Target: TRAM domain-containing protein from Halobacteria.

Target sequence: MTLTRSDVERGDRVVVSFADDDEEEYAGEVTGLAEHRIRIEPDASVVTRIRVGVDDAGQPAGARVETHHRELTREVADLEFEG

Starting binder sequence: SMSREEVIKLIKKLLKKFQKAIKKLEKVAKKLKGKNKKFAEAILKSAKEFVKSYKEWIKDPKVSLSFLTAAANVLKVDIESVEEDIEEFKKKAQ

Predicted starting complex, target first:
């Protein structure tokens, strides 16, 4: 079951996966929280920041995924605690 | 749970808010100098490109409802990010 906005706190370790690629996921630390946003600093060097957007019920739906070269809009499949 | 029409209406409403935030950032950027001004201008360029993308996505019938729903939630993130940038840049302007 995917985590909601209310389930996470700054410092939590999480894993984000995406609807368009079952094998792609990123583990990272929650570094920021806002009403509709969970900001994650991923461990991977190729992705510099992930900002997960949540709906009014707090459910993750999409993410702004930043790399060194561009920013992507991606559909979130799941958000879970690492481990 | 939201229909395609409802998601599109939501995106249009959020785009009005996002474009207002972009205009506010433009005013703040005019007061900035050096590296801070260049950074704000890069953010503005990226934000304006996303406005164009959102407008194209809501008109494209091949874009899925699930993607539009995700895009609406990312638009809320984009608005919050620009609003935070405005406050940060205001501190750097004076």
């Amino acid at each position: 079951m995917t985590l909601t906005r209310s389930d996470v706190e700054r410092g939590d370790r999480v894993v984000v996966s995406f609807a368009d690629d079952d094998e792609e996921e990123y583990a990272g630390e929650v570094t920021g929280l806002a009403e509709h946003r969970i900001r994650i600093e991923p461990d991977a060097s190729v992705v510099t920041r992930i900002r997960v957007g949540v709906d009014d019920a707090g459910q993750p739906a999409g993410a702004r995924v930043e790399t060194h070269h561009r920013e992507l809009t991606r559909e979130v499949a799941d958000l879970e605690f690492e481990g | 749970s939201m229909s395609r029409e409802e998601v599109i209406k939501l995106i249009k409403k959020l785009l009005k808010k996002f474009q207002k935030a972009i205009k506010k950032l433009e005013k703040v950027a005019k007061k900035l100098k050096g590296k801070n001004k260049k950074f704000a201008e890069a953010i503005l360029k990226s934000a304006k490109e996303f406005v164009k993308s959102y407008k194209e996505w809501i008109k494209d019938p091949k874009v899925s409802l699930s993607f539009l729903t995700a895009a609406a939630n990312v638009l809320k993130v984009d608005i919050e990010s620009v609003e935070e940038d405005i406050e940060e840049f205001k501190k750097k302007a004076q």

All structures and binding effects described here were computed, not measured.

## Design 1: K76R

The binder's Lys76, on helix 3, lay against target His36 and formed a salt bridge with Asp56. Introducing K76R raised predicted affinity over the starting binder, and this design became the baseline. Arginine kept both interactions, while binder Asn73 lost contact with target Asp55, so the contacts did not explain the gain.

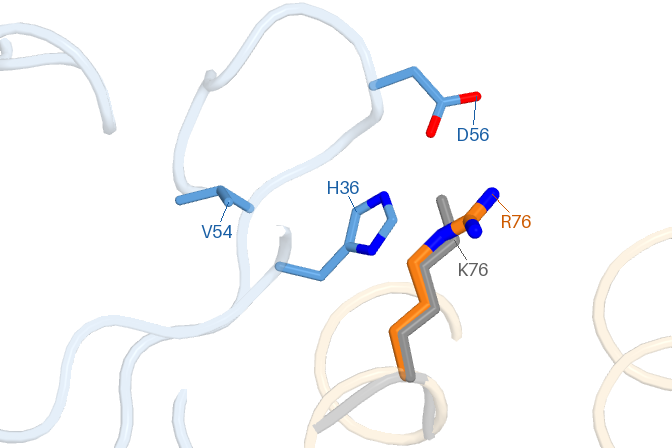
K76R near target His36, Val54 and Asp56, with the old side chain gray, the new one orange and target residues blue. Throughout, dashed lines are the polar contacts of just the one model drawn; some don't hold up in repeat predictions, and the text doesn't count them.

## Design 2: V77W, D78I

On helix 3, Val77 rested against target Arg37 and Arg51, and Asp78 paired with target Arg64. Together, V77W and D78I sharply lowered predicted affinity, and the baseline stayed. No reliable bound arrangement emerged. Crowding by tryptophan or loss of the charge pair could have been responsible.

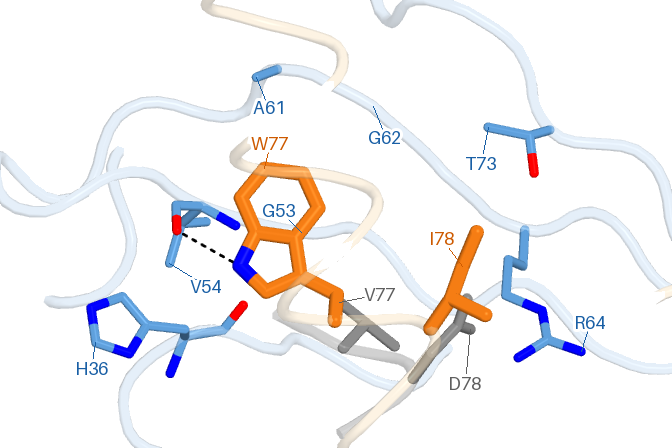
V77W and D78I amid target His36, Gly53 and Arg64.

## Design 3: N73Y, S81T

Also on helix 3, Asn73 touched target Gly53 and Ala61, and Ser81 hydrogen-bonded to target Arg51. Grafting N73Y and S81T onto the baseline greatly improved its modelled grip, and both were carried forward. Tyr73 lay across target Val54, Asp55 and Ala61, Thr81 hydrogen-bonded to target Arg37, and binder Arg76 gained a hydrogen bond to the target's Val54 backbone. The ring may have covered this patch more fully, though neither mutation was tested alone.

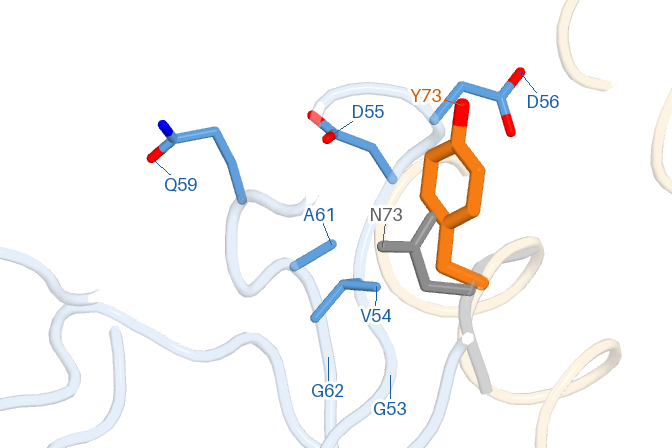
N73Y beside target Val54, Asp55 and Ala61.

## Design 4: A70E

Ala70, on helix 3, sat against target Glu75. Introducing A70E cut predicted affinity severely and was not kept. The binder could not be placed with confidence, plausibly because a longer, negative side chain was crowded and repelled by that glutamate.

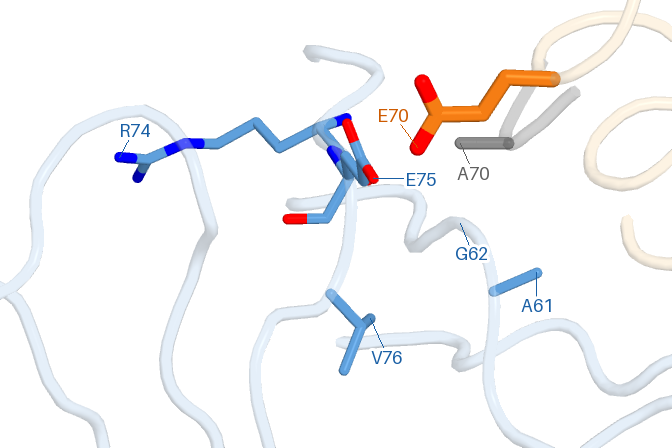
A70E near target Arg74 and Glu75.

## Design 5: R76E, V77I

Binder Arg76 engaged target His36, Asp56 and the Val54 backbone, while binder Val77 touched target Arg37 and Arg51. With R76E and V77I, predicted affinity fell steeply, and the baseline stood. Glu76 only grazed target His36, whereas Ile77 kept valine's partners and added target Gly53. Binder Glu80 lost its hydrogen bond to target His36, and binder Thr81 switched from target Arg37 to Arg51. Reversing the charge beside Asp56 was the likelier cause, though it was not isolated.

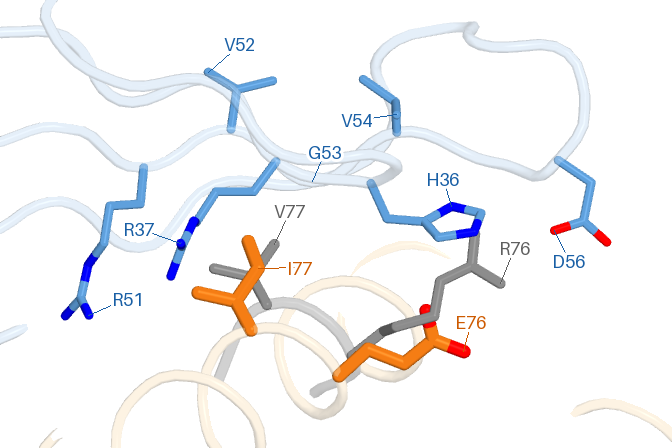
R76E and V77I with target His36, Arg37, Arg51 and Asp56.

## Design 6: S46F, F50N, S53D, D60N

On helix 2, Ser46 brushed target Glu71, and Phe50 leaned on target Arg64 and Glu71. Binder Ser53 and loop residue Asn60's predecessor, Asp60, had no lasting target contact. Grafting on S46F, F50N, S53D and D60N tightened the predicted grip, giving a new baseline. Phe46 spread over target His69, Arg70 and Glu71, and Asn50 hydrogen-bonded to that glutamate, while positions 53 and 60 stayed unengaged. The added ring surface and polar pairing probably helped, but their shares were not separable.

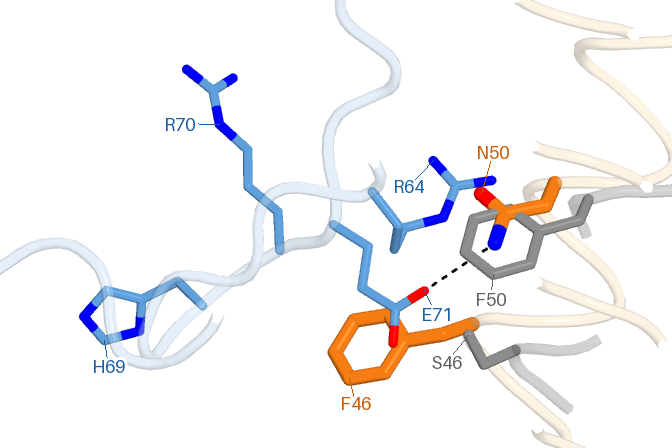
S46F and F50N with target Arg64, His69, Arg70 and Glu71.

## Design 7: F67I, Y73M, D78N, E80Q

Along helix 3, Phe67 touched target Thr73, Tyr73 covered the target's Val54 patch, and Asp78 paired with target Arg64. Binder Glu80 skimmed target Ala34, His36 and Arg37. Introducing F67I, Y73M, D78N and E80Q lowered predicted affinity drastically, and none was kept. The complex was too uncertain to interpret, though losing aromatic surface and the Arg64 salt bridge could both have hurt.

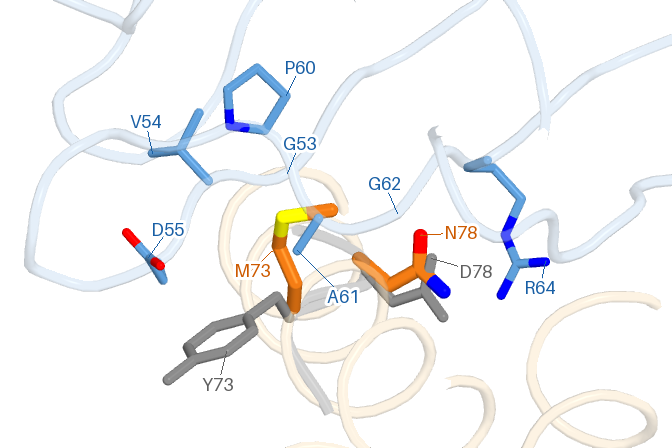
Y73M and D78N, laid onto the earlier design's pose, near target Val54, Ala61 and Arg64.

## Design 8: D78H

D78H alone replaced the binder aspartate that paired with target Arg64. Its effect was a large drop in predicted affinity, so aspartate stayed. Histidine scarcely reached target Arg64 and Glu71, and hydrogen bonds from binder Asn50 to target Glu71 and binder Tyr54 to target Arg64 disappeared. The salt bridge seemed to organize the surrounding polar contacts.

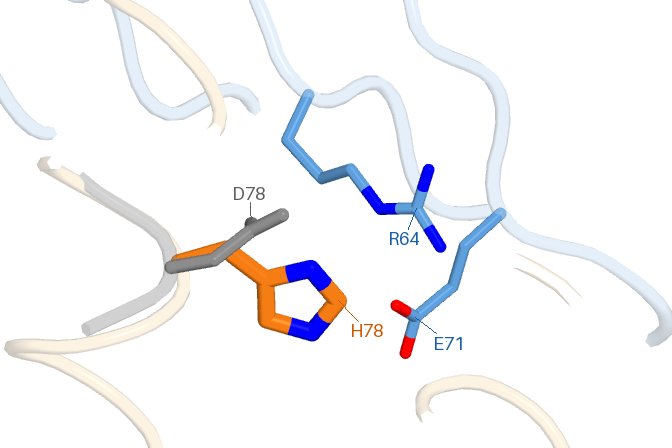
D78H beside target Arg64 and Glu71.

## Design 9: D78E

D78E lengthened the same partner of target Arg64 while preserving its charge. Grafting it onto the baseline loosened the modelled grip, less severely than histidine had, and it was dropped. Glu78 formed salt bridges with target Arg51 and Arg64 but approached the negative Glu71, and the hydrogen bonds from binder Asn50 and Tyr54 again vanished. Length apparently mattered as well as charge.

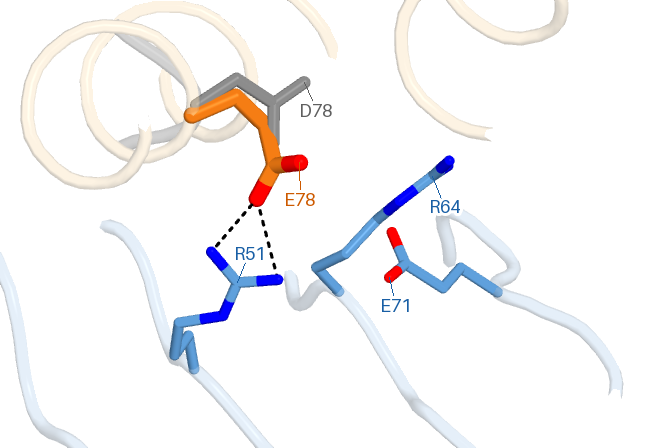
D78E among target Arg51, Arg64 and Glu71.

## Design 10: F46Y, S66T, V74L, E84G

Binder Phe46 covered target His69 through Glu71. On helix 3, Ser66 hydrogen-bonded to target Glu75, Val74 nestled against target Gly62, Ala63, Arg64 and Thr73, and Glu84 paired with target Arg37. Introducing F46Y, S66T, V74L and E84G greatly reduced predicted affinity, leaving the baseline in place. No dependable binding geometry resulted. Leucine may have overfilled valine's space against the target strands, but any of the mutations could have contributed.

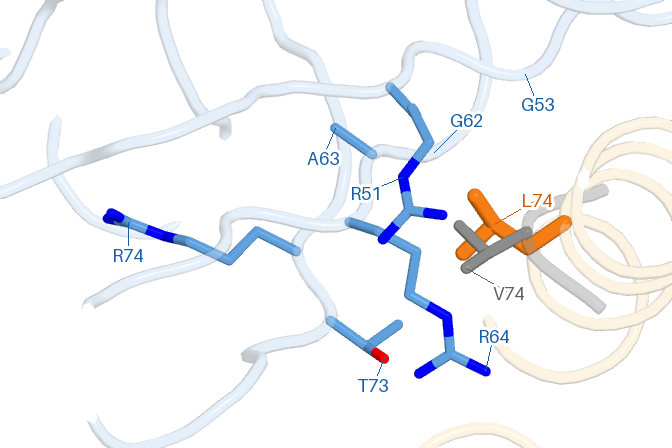
V74L with target Gly62, Ala63, Arg64 and Thr73.

## Design 11: E84M

E84M replaced the binder glutamate that formed a salt bridge with target Arg37. Predicted affinity stayed about the same, and the baseline was retained. Methionine lay along that arginine, suggesting that nonpolar contact could stand in for the charge pair.

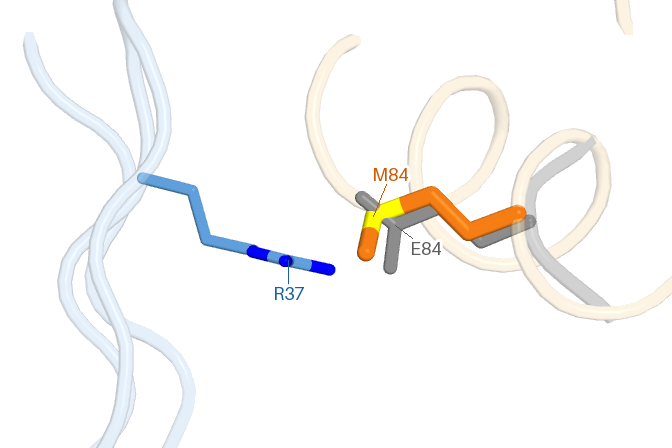
E84M beside target Arg37.

## Design 12: F46A, Y54H, Y73T, R76G

Binder Phe46 and Tyr73 covered the target's His69 and Val54 patches, respectively. Tyr54, on helix 2, hydrogen-bonded to target Arg64, and binder Arg76 held target His36, Val54 and Asp56. Grafting on F46A, Y54H, Y73T and R76G greatly weakened the predicted grip, and all were discarded. Ala46 and His54 made only glancing contact, Gly76 had no steady partner, and binder Thr73 touched target Gly53, Val54 and Ala61. Binder Asp78 also lost its salt bridge. Shrinking these side chains together probably removed too much of the interface.

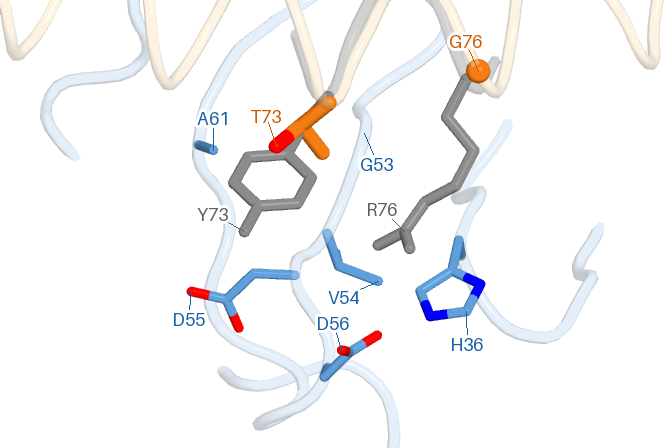
Y73T and R76G near target His36, Val54, Asp56 and Ala61.

## Design 13: N50L, Y54E, A70F, E84Q

Binder Asn50, Tyr54, Ala70 and Glu84 contacted target Glu71, Arg64, Glu75 and Arg37, respectively. Introducing N50L, Y54E, A70F and E84Q sharply lowered predicted affinity, and the baseline held. The binder's placement became uncertain. A bulky ring in alanine's space was one possible cause, and lost hydrogen bonds were another.

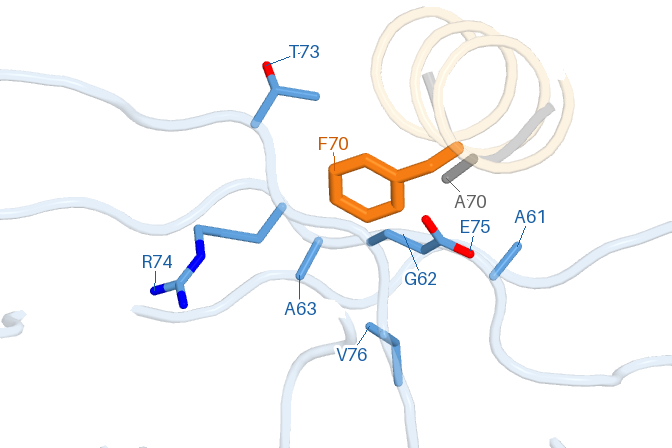
A70F, laid onto the earlier design's pose, near target Thr73, Arg74 and Glu75.

## Design 14: F46L, Y54F, W57M, E80Y

On helix 2, Phe46 covered target His69 through Glu71, Tyr54 bonded to target Arg64, and Trp57 touched target Thr73. Binder Glu80 skimmed target Ala34, His36 and Arg37. Together, F46L, Y54F, W57M and E80Y left predicted affinity roughly unchanged and were not adopted. Leu46 retained only target Glu71, Phe54 made faint contact and Met57 disengaged, while Tyr80 settled against target Ala34 and Arg37. That new contact may have offset the losses, or the losses may have mattered little.

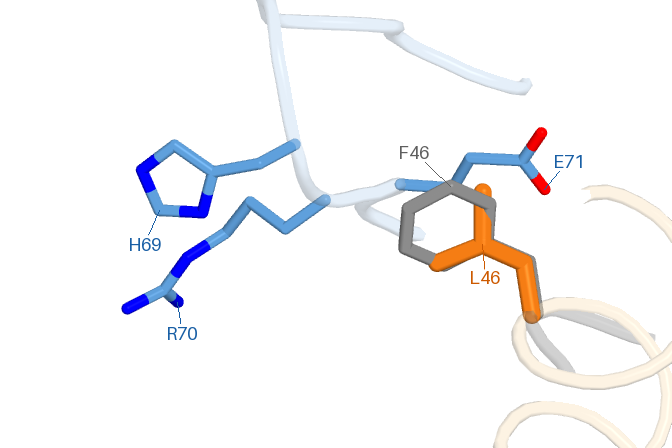
F46L beside target His69, Arg70 and Glu71.

## Design 15: Y54K, E56S, K59N, Y73N

Binder Tyr54 bonded to target Arg64, and Tyr73 covered target Val54, Asp55 and Ala61. Glu56 and Lys59, on helix 2, had no steady target partners. Grafting on Y54K, E56S, K59N and Y73N loosened the modelled grip severely, so the baseline remained. Lys54 hydrogen-bonded to target Thr73 but sat near the positive Arg64, and Asn73 missed target Val54. Binder Asn50 and Arg76 lost their hydrogen bonds to target Glu71 and Val54, respectively. Repulsion and reduced coverage may both have contributed.

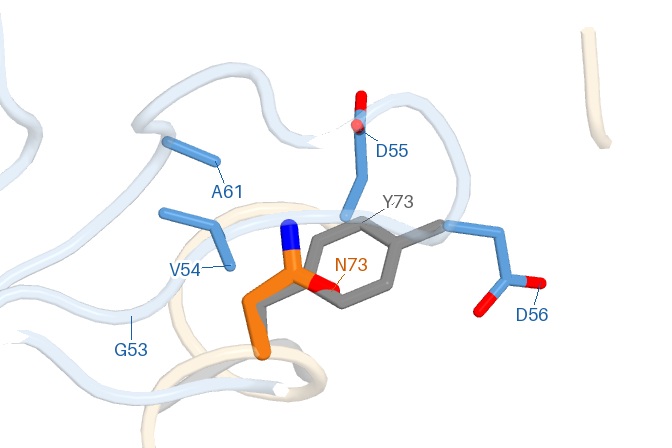
Y73N with target Val54, Asp55 and Ala61.

## Design 16: M2L, V77L

Binder Met2, in a loop, made no sustained target contact, while Val77 rested on target Arg37 and Arg51. Introducing M2L and V77L lowered predicted affinity, and neither was kept. Leu2 stayed unengaged, Leu77 touched the same arginines, and binder Thr81 gained a hydrogen bond to target Arg51. These contacts left the decline unexplained, though leucine's shape may have fitted less well.

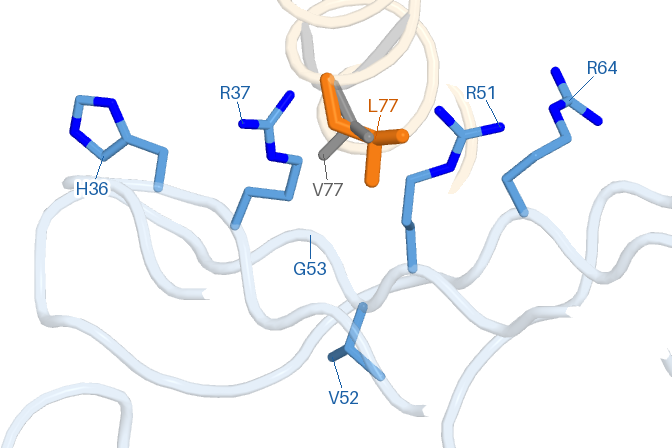
V77L near target Arg37 and Arg51.

## The resulting binder

Design 6 was the best overall, with predicted binding far better than at the start. It carried S46F, F50N, S53D, D60N, N73Y, K76R and S81T.

Final binder sequence: SMSREEVIKLIKKLLKKFQKAIKKLEKVAKKLKGKNKKFAEAILKFAKENVKDYKEWIKNPKVSLSFLTAAAYVLRVDIETVEEDIEEFKKKAQ

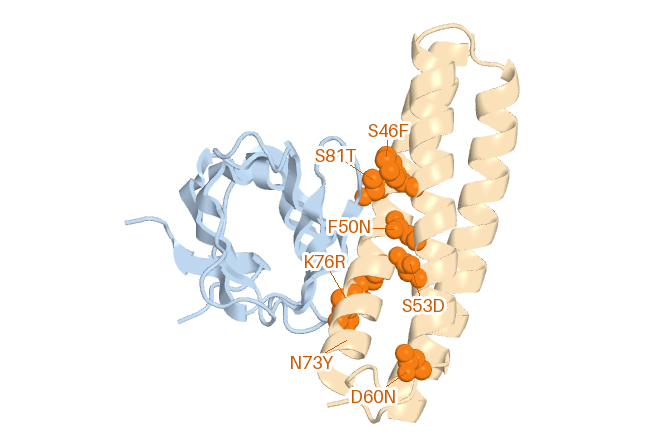
The whole final complex, with the target pale blue, the binder pale orange and side chains that differ from the start as orange spheres.

The predictions favored an interface carried by binder helix 3. The clearest preferences were a short acid, Asp78, opposite target Arg64, and Arg76 opposite target His36 and Asp56. Compact side chains at Ala70, Val74 and Val77 also appeared suitable, although positions 74 and 77 changed only alongside others. Grouped mutations likewise supported Tyr73 over target Val54 and Ala61, Thr81 by target Arg37 and, on helix 2, aromatic Phe46 and polar Asn50 near target Glu71. Binder position 84 accepted either glutamate or methionine.

The predictions argued against neutralizing or lengthening binder Asp78 and against an acid at position 70. More tentatively, they disfavored an acid at 76, a charged residue at 54, a smaller residue at 73, and added bulk at 70, 74 or 77.